User: The target is a ferrous iron transporter FeoA-like domain-containing protein from Gammaproteobacteria.

Target sequence: MQSRTLAQVSPGHRVRLVSIRGDRALSRRLLALGLTVGNEVEVLHSRKGDVIVGRGGNRLALGHDIADRVVIEELG

Starting nanobody, numbered sequentially along its chain: QVQLQESGGGLVQPGGSLRLSCAASGFTIGDYYMYWVRQAPEKGLEWVSTINEGGGGAYYKDSVKGRFTVSRDNAKNTLYLQMNSLKPEDAAQYYCATDLSIHGSHRYRGQGTQVTVSS

Predicted starting complex, target first:
Amino acid sequence: MQSRTLAQVSPGHRVRLVSIRGDRALSRRLLALGLTVGNEVEVLHSRKGDVIVGRGGNRLALGHDIADRVVIEELG
Amino acid sequence: QVQLQESGGGLVQPGGSLRLSCAASGFTIGDYYMYWVRQAPEKGLEWVSTINEGGGGAYYKDSVKGRFTVSRDNAKNTLYLQMNSLKPEDAAQYYCATDLSIHGSHRYRGQGTQVTVSS
Repeated sequence: MQSRTLAQVSPGHRVRLVSIRGDRALSRRLLALGLTVGNEVEVLHSRKGDVIVGRGGNRLALGHDIADRVVIEELG
Repeated sequence: QVQLQESGGGLVQPGGSLRLSCAASGFTIGDYYMYWVRQAPEKGLEWVSTINEGGGGAYYKDSVKGRFTVSRDNAKNTLYLQMNSLKPEDAAQYYCATDLSIHGSHRYRGQGTQVTVSS
């Protein structure tokens, strides 16, 4: 069963972060940027897996390598 | 071969408790985030809880916070979900899951264990 990652989400979709494929350093970097498991974000822009996500009026750019390690669930 | 096997489900009354177990084989869970999802009849999969590699970080869907506790015993290669104060809304097939593979991530989950909450 294939996992869906943040890098694979089309703009306009809301998602929840459910898991991280990576080491502790990645989790800490995401937390420092205001992202952790359980958070909901909207994908505002996506280009070749590089994404810009929105949460509460703030925007965050994530490169493909990072976004592809963030496992998500689409919310609708 | 990667396998996850859930157990511990059953029939309980509202307000009751159950402890689910997830035995993993074919990989070492200590290297990975592990999570629980559930599925009620004719509904999609719903995320319930996630725990980080060492167990120091646990995350919960809002509706189960304070009632459910996820934990892991990496030495036994086993994930747990303690469910207290169960409600009819919690009745579902429960699955443990993880995502393996460096590229093209593959989600692994077991066949699940049924939790039924009688009225």

Reply: All the structures and binding effects discussed here are computed predictions, not measurements.

User: What does His106Lys do to the binder?

Reply: The design ranks about the same. His106, in the binder's CDR3 loop, only grazes target Met1, Gln2 and Ser3, and lysine brushes Met1 alone, so little seems to be gained or lost. The starting sequence remains the working design.

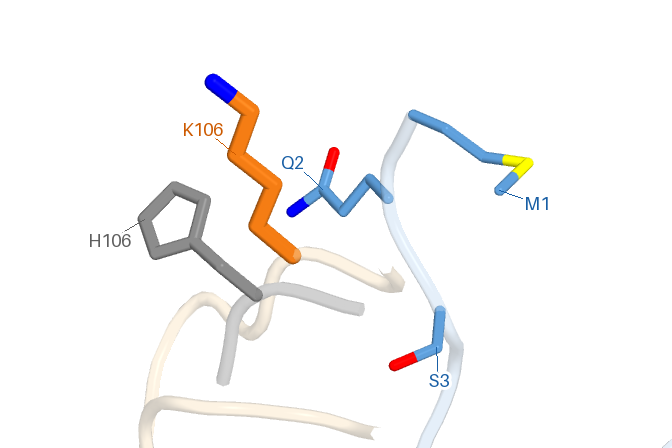
His106Lys near target Met1, Gln2 and Ser3, with the old side chain gray, the new one orange and target residues blue. Each close-up shows one of several predicted models, with close polar atoms joined by dashes; the text counts only contacts that most of the models share.

User: What about Arg107Lys, next door?

Reply: It is predicted to bind far worse and is dropped. Binder Arg107 rests against target Met1 and uses its backbone to hydrogen-bond with target Met1 and Ser3. With lysine, the binder cannot be placed reliably. Since the charge is preserved, arginine's shape or its influence on the loop may matter.

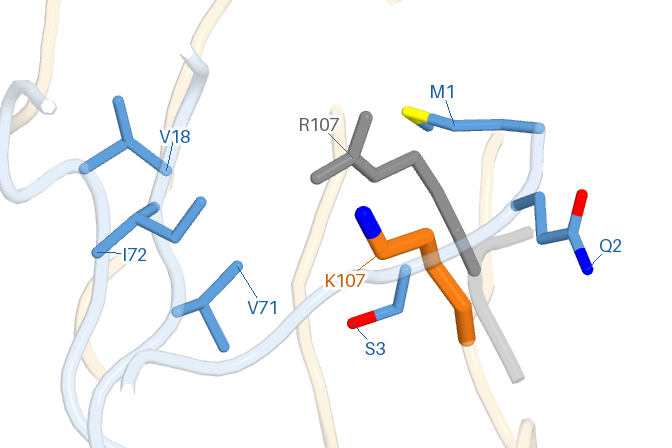
Arg107Lys with target Met1, Gln2, Ser3 and Val71.

User: How does Asp99Asn fare?

Reply: The modelled interface deteriorates sharply, so aspartate stays. Binder Asp99 hydrogen-bonds to target Ser3 and lies against target Arg21 and Val71, while the mutant has no dependable binding mode. Asparagine is similar in size but neutral, which suggests that negative charge near that arginine is useful.

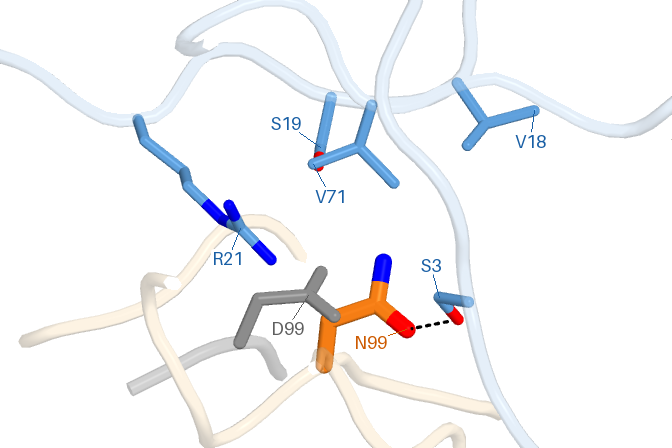
Asp99Asn among target Ser3, Arg21 and Val71.

User: And His106Tyr?

Reply: This design ranks far lower and is discarded. The histidine's light contact with target Met1, Gln2 and Ser3 gives way to an uncertain complex. Flexible lysine is tolerated here, so the larger, rigid ring may be hard to fit beside the target's N-terminus.

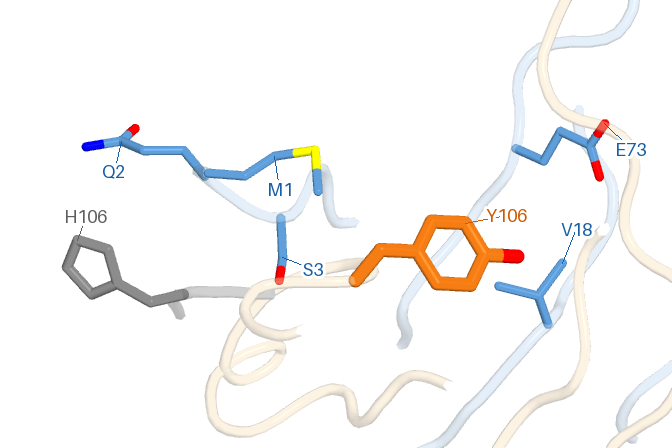
His106Tyr overlaid on the earlier pose, beside target Met1, Gln2 and Ser3.

User: What happens with Ile102Trp + His106Lys?

Reply: The design is far less likely to bind, by the model, and neither mutation is kept. Binder Ile102 has no consistent target contact and His106 only marginal ones, yet the mutant finds no convincing placement. His106Lys alone is harmless, so suspicion falls on the bulky tryptophan or the combination.

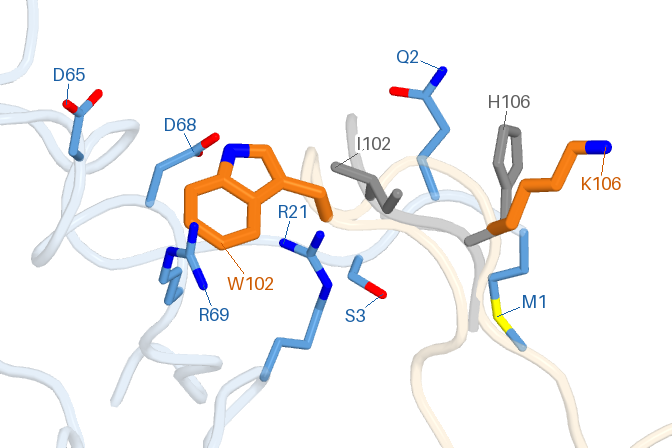
Ile102Trp + His106Lys overlaid on the earlier pose, with target Met1, Ser3, Arg21 and Arg69.

User: What does Ser105Glu do?

Reply: It ranks lower, so serine stays. Binder Ser105 pairs its backbone with that of target Ser3 and hydrogen-bonds to target Arg21. Glutamate could in principle attract the arginine, but the resulting complex is poorly defined. A longer side chain may not fit where the chains run so close.

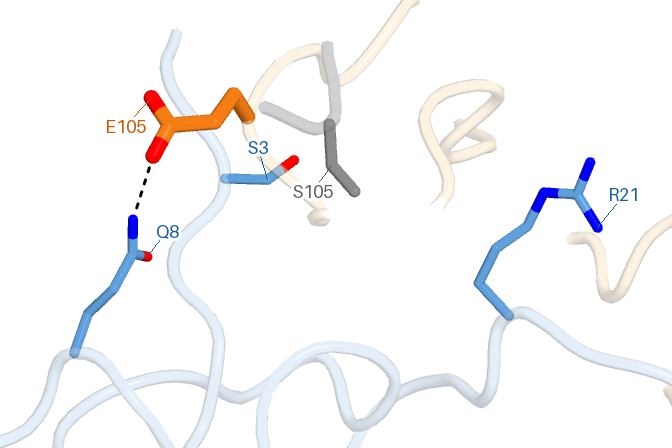
Ser105Glu with target Ser3, Gln8 and Arg21.

User: How about Ile102Arg?

Reply: It is predicted to bind better and becomes the working design. Where isoleucine has no lasting contact, the new arginine sits near target Arg69, another positive charge, and binder Ser105 loses its backbone pairing with target Ser3. These contacts do not explain the gain.

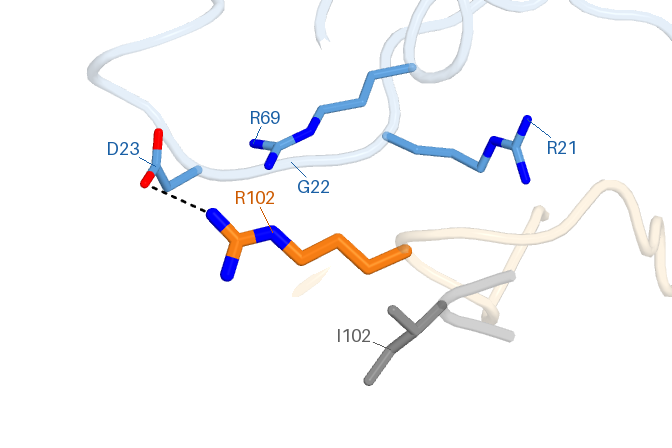
Ile102Arg with target Arg21, Gly22, Asp23 and Arg69.

User: What does Arg107Ala do on that background?

Reply: The design ranks far lower, and arginine is retained. Binder Arg107 leans on target Met1 and bonds to it backbone to backbone, whereas the alanine mutant cannot be docked with confidence. Alanine has the same backbone groups, so the side chain may help hold them in position.

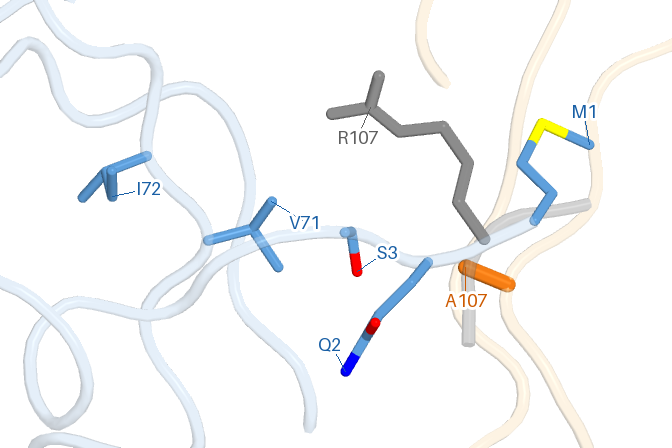
Arg107Ala overlaid on the earlier pose, near target Met1, Gln2 and Ser3.

User: And Thr50Val, in CDR2?

Reply: Binding becomes far less likely, by the model, so threonine stays. Binder Thr50 hydrogen-bonds to the backbone of Val18, in a target strand, and touches target Val37. Valine swaps the hydroxyl for a methyl and leaves the binding mode unresolved. With the shape nearly unchanged, the missing hydrogen bond is the likely cause.

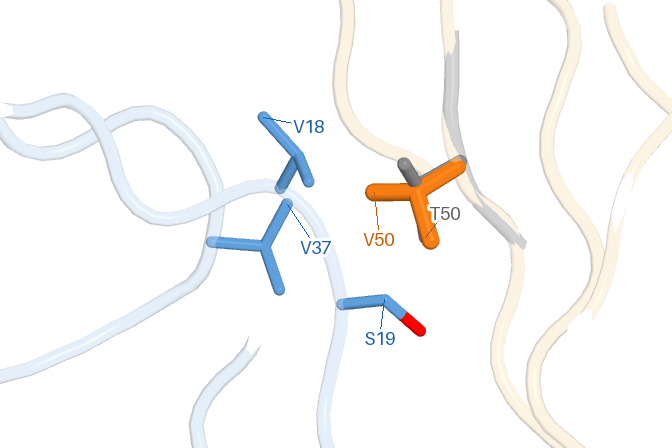
Thr50Val overlaid on the earlier pose, with target Val18, Ser19 and Val37.

User: What comes of Tyr33Leu + Arg102Thr?

Reply: The modelled interface deteriorates severely, and both mutations are dropped. Tyr33, in the binder's CDR1, sits against target Ile20 and Val37 and hydrogen-bonds to target Ser27, while binder Arg102 lies near target Arg69. The mutant has no trustworthy placement. It loses both an aromatic ring and the earlier helpful mutation, so the blame cannot be divided.

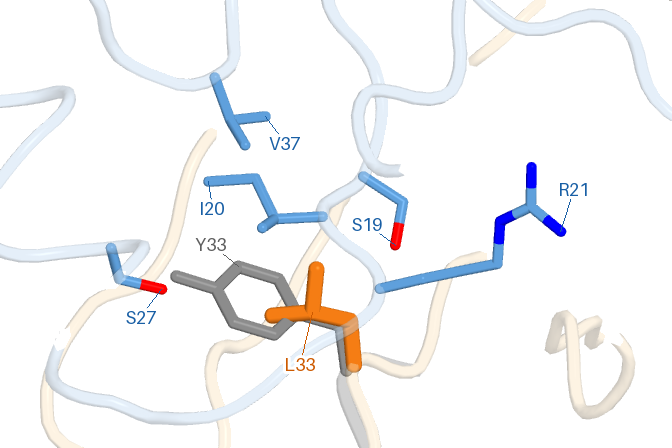
Tyr33Leu overlaid on the earlier pose, with target Ile20, Ser27 and Val37.

User: What is the effect of Gly54Gln?

Reply: Predicted binding is essentially unchanged, and the working design keeps glycine. Binder Gly54 scarcely reaches Arg24, on a target helix, whereas glutamine lies against it. That added neutral contact apparently brings little net benefit.

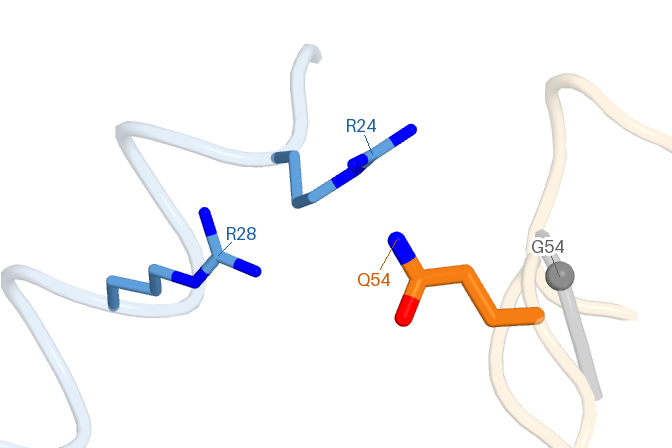
Gly54Gln with target Arg24 and Arg28.

User: How does Tyr33Trp fare?

Reply: The modelled interface improves, and Trp33 joins Arg102 in the working design. Tryptophan keeps tyrosine's contacts with target Ile20 and Val37, and rests against target Ser27 instead of hydrogen-bonding to it. The broader ring probably covers this largely nonpolar patch better. Elsewhere, binder Thr50 gains contact with target Ser19, and binder Ser105 recovers its backbone pairing with target Ser3.

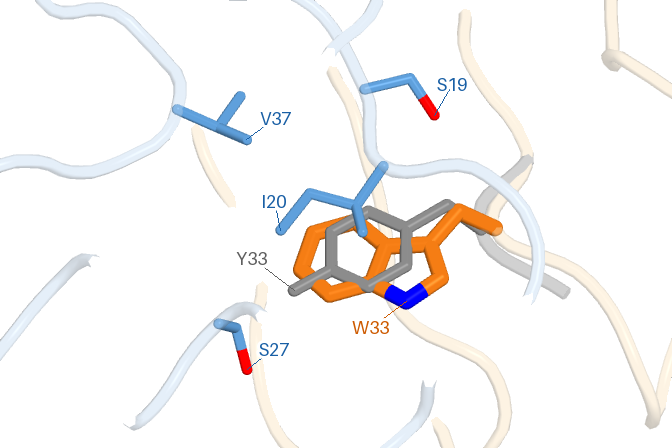
Tyr33Trp with target Ser19, Ile20, Ser27 and Val37.

User: What about Gly54Asp + Ser101Glu?

Reply: The design ranks higher, and both mutations enter the working design. Binder position 54 goes from no stable contact to a salt bridge with target Arg24. Position 101 trades a backbone hydrogen bond to target Arg21 for a salt bridge with it. Binder Ser105 and His106 also gain backbone hydrogen bonds to target Ser3. Matching acids to the target's arginines plausibly explains the gain, though neither mutation can be credited alone.

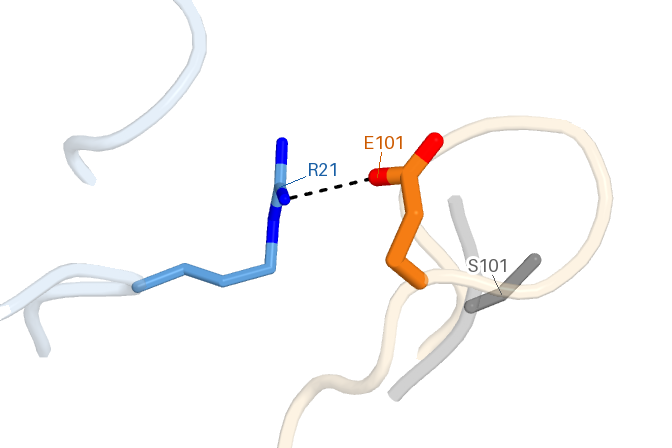
Ser101Glu with target Arg21.

User: And Asp99Asn + Ser105Asn?

Reply: This design is predicted to bind far worse and is set aside. Binder Asn99 keeps aspartate's contacts with target Ser3 and Val71, but Asn105 retains only the hydrogen bond to target Arg21, losing serine's packing there and its bonds to target Ser3. The binder shifts, and its His106 and Arg107 also release Ser3. The loosened hold on the target's N-terminus may explain the drop, and either mutation could contribute.

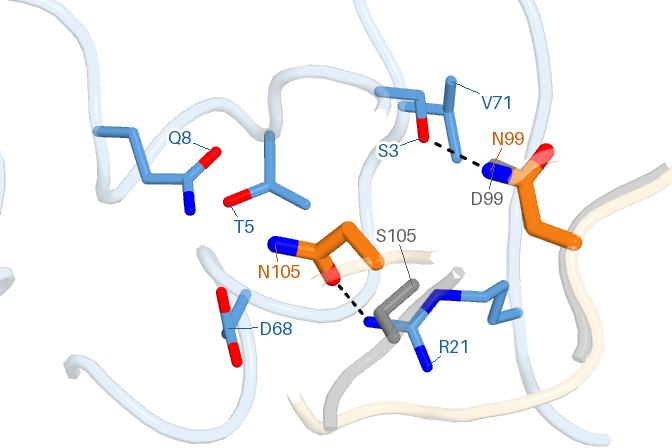
Asp99Asn + Ser105Asn with target Ser3, Arg21 and Val71.

User: What does Leu100Trp do?

Reply: It ranks far lower, so leucine stays. Binder Leu100 only skims target Arg21, yet with tryptophan no clear binding mode emerges. So faint a contact does not explain the loss, though the large ring might distort CDR3 between Asp99 and Glu101.

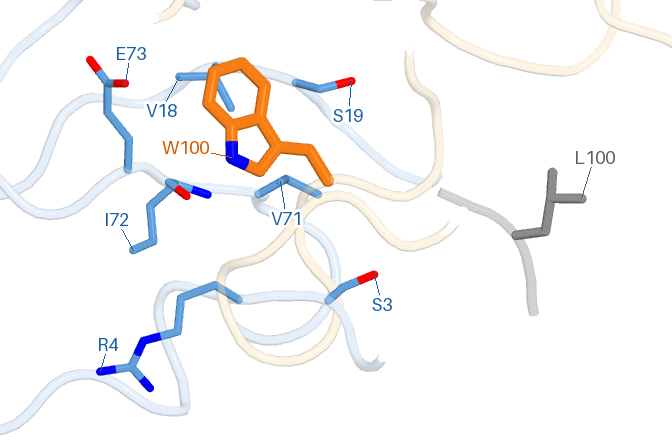
Leu100Trp overlaid on the earlier pose, with target Ser3, Val18, Ser19 and Val71.

User: How about Arg107Glu?

Reply: The design is less likely to bind, by the model, and is not kept. Binder Arg107 makes backbone hydrogen bonds to target Met1 and Ser3, while glutamate has no persistent contact. Binder Ser105 also loses its backbone bonds to target Ser3 and its packing against target Arg21. Binder Asp99 gains a salt bridge to that arginine, and both Asp99 and Glu101 now press against it, but this apparently cannot make up for the losses.

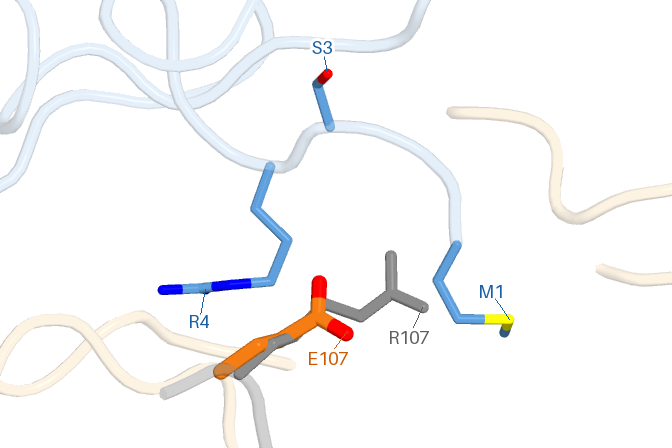
Arg107Glu with target Met1, Ser3 and Arg4.

User: What does Ser105Asn do by itself?

Reply: The modelled interface deteriorates, and serine is retained. Asparagine keeps the backbone pairing with target Ser3 and the contacts with target Arg21, but serine's other hydrogen bonds to Ser3 disappear, as does that from binder His106. As with glutamate, a larger side chain seems to fit poorly. The drop is milder than with Asp99Asn + Ser105Asn, suggesting that Asp99Asn adds to the damage there.

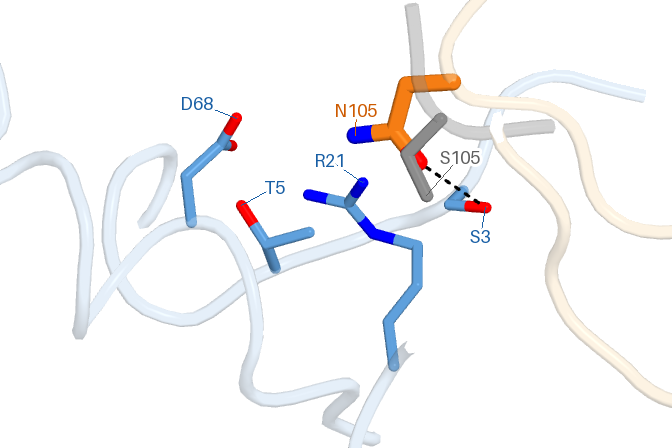
Ser105Asn with target Ser3, Thr5, Arg21 and Asp68.

User: What happens with Asp99Asn + Gly104Ser?

Reply: It is predicted to bind far worse, so the working design stands. Binder position 99 loses its contacts with target Ser3 and Val71, and position 104 has no regular contact before or after. The binder moves, giving up Trp33's contact with target Ser27, Glu101's salt bridge to target Arg21 and a hydrogen bond from Ser105 to target Ser3. This agrees with the other Asp99Asn designs, although the share due to Gly104Ser is unknown.

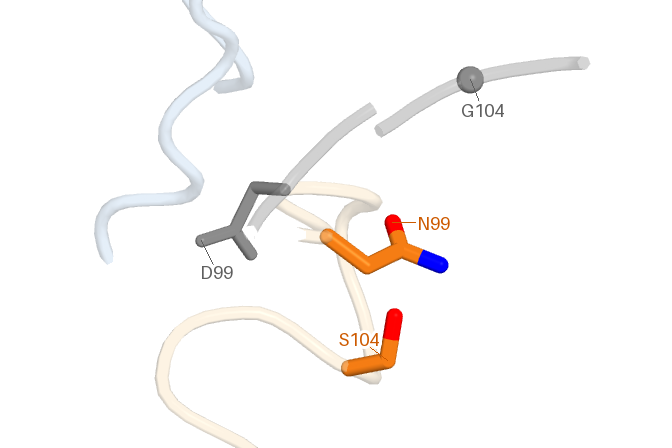
Asp99Asn + Gly104Ser with the old binder overlaid on the new pose and no target residue near enough to draw.

User: Which design is best overall?

Reply: The one carrying Tyr33Trp + Gly54Asp + Ser101Glu + Ile102Arg. It ranks far higher than the starting nanobody, and its interface is predicted with moderate confidence.

Final sequence: QVQLQESGGGLVQPGGSLRLSCAASGFTIGDYWMYWVRQAPEKGLEWVSTINEDGGGAYYKDSVKGRFTVSRDNAKNTLYLQMNSLKPEDAAQYYCATDLERHGSHRYRGQGTQVTVSS

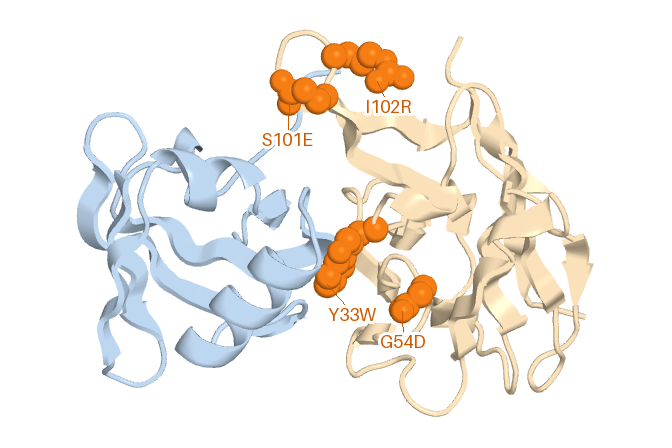
The whole final complex, with the target pale blue, the binder pale orange and the side chains that differ from the start as orange spheres.

User: What does this target want from a binder?

Reply: The predictions favor a broad aromatic at binder position 33, with tryptophan preferred to tyrosine over target Ile20, Ser27 and Val37. At position 50 they favor threonine, whose hydroxyl can bond to the backbone of target Val18. Binder Tyr35, Trp47 and Tyr59 extend the packing around target Val18, Ser19 and Val37, though no mutation tests them.

They also favor acids facing the target's arginines: binder Asp54 and Glu101, supported as a pair, opposite target Arg24 and Arg21. Binder Asp99 is best kept beside target Ser3 and Val71. Along the target's N-terminus, the preferred CDR3 forms backbone hydrogen bonds to target Met1 and Ser3, with a small serine at 105 and arginine at 107. Arginine is also preferred to isoleucine at 102, for unclear reasons.

The predictions argue against adding large aromatics at binder positions 100 and 106, and possibly 102, or lengthening Ser105. They also warn against assuming that similar side chains are interchangeable, since Asp99Asn, Thr50Val and Arg107Lys each make predicted binding far worse.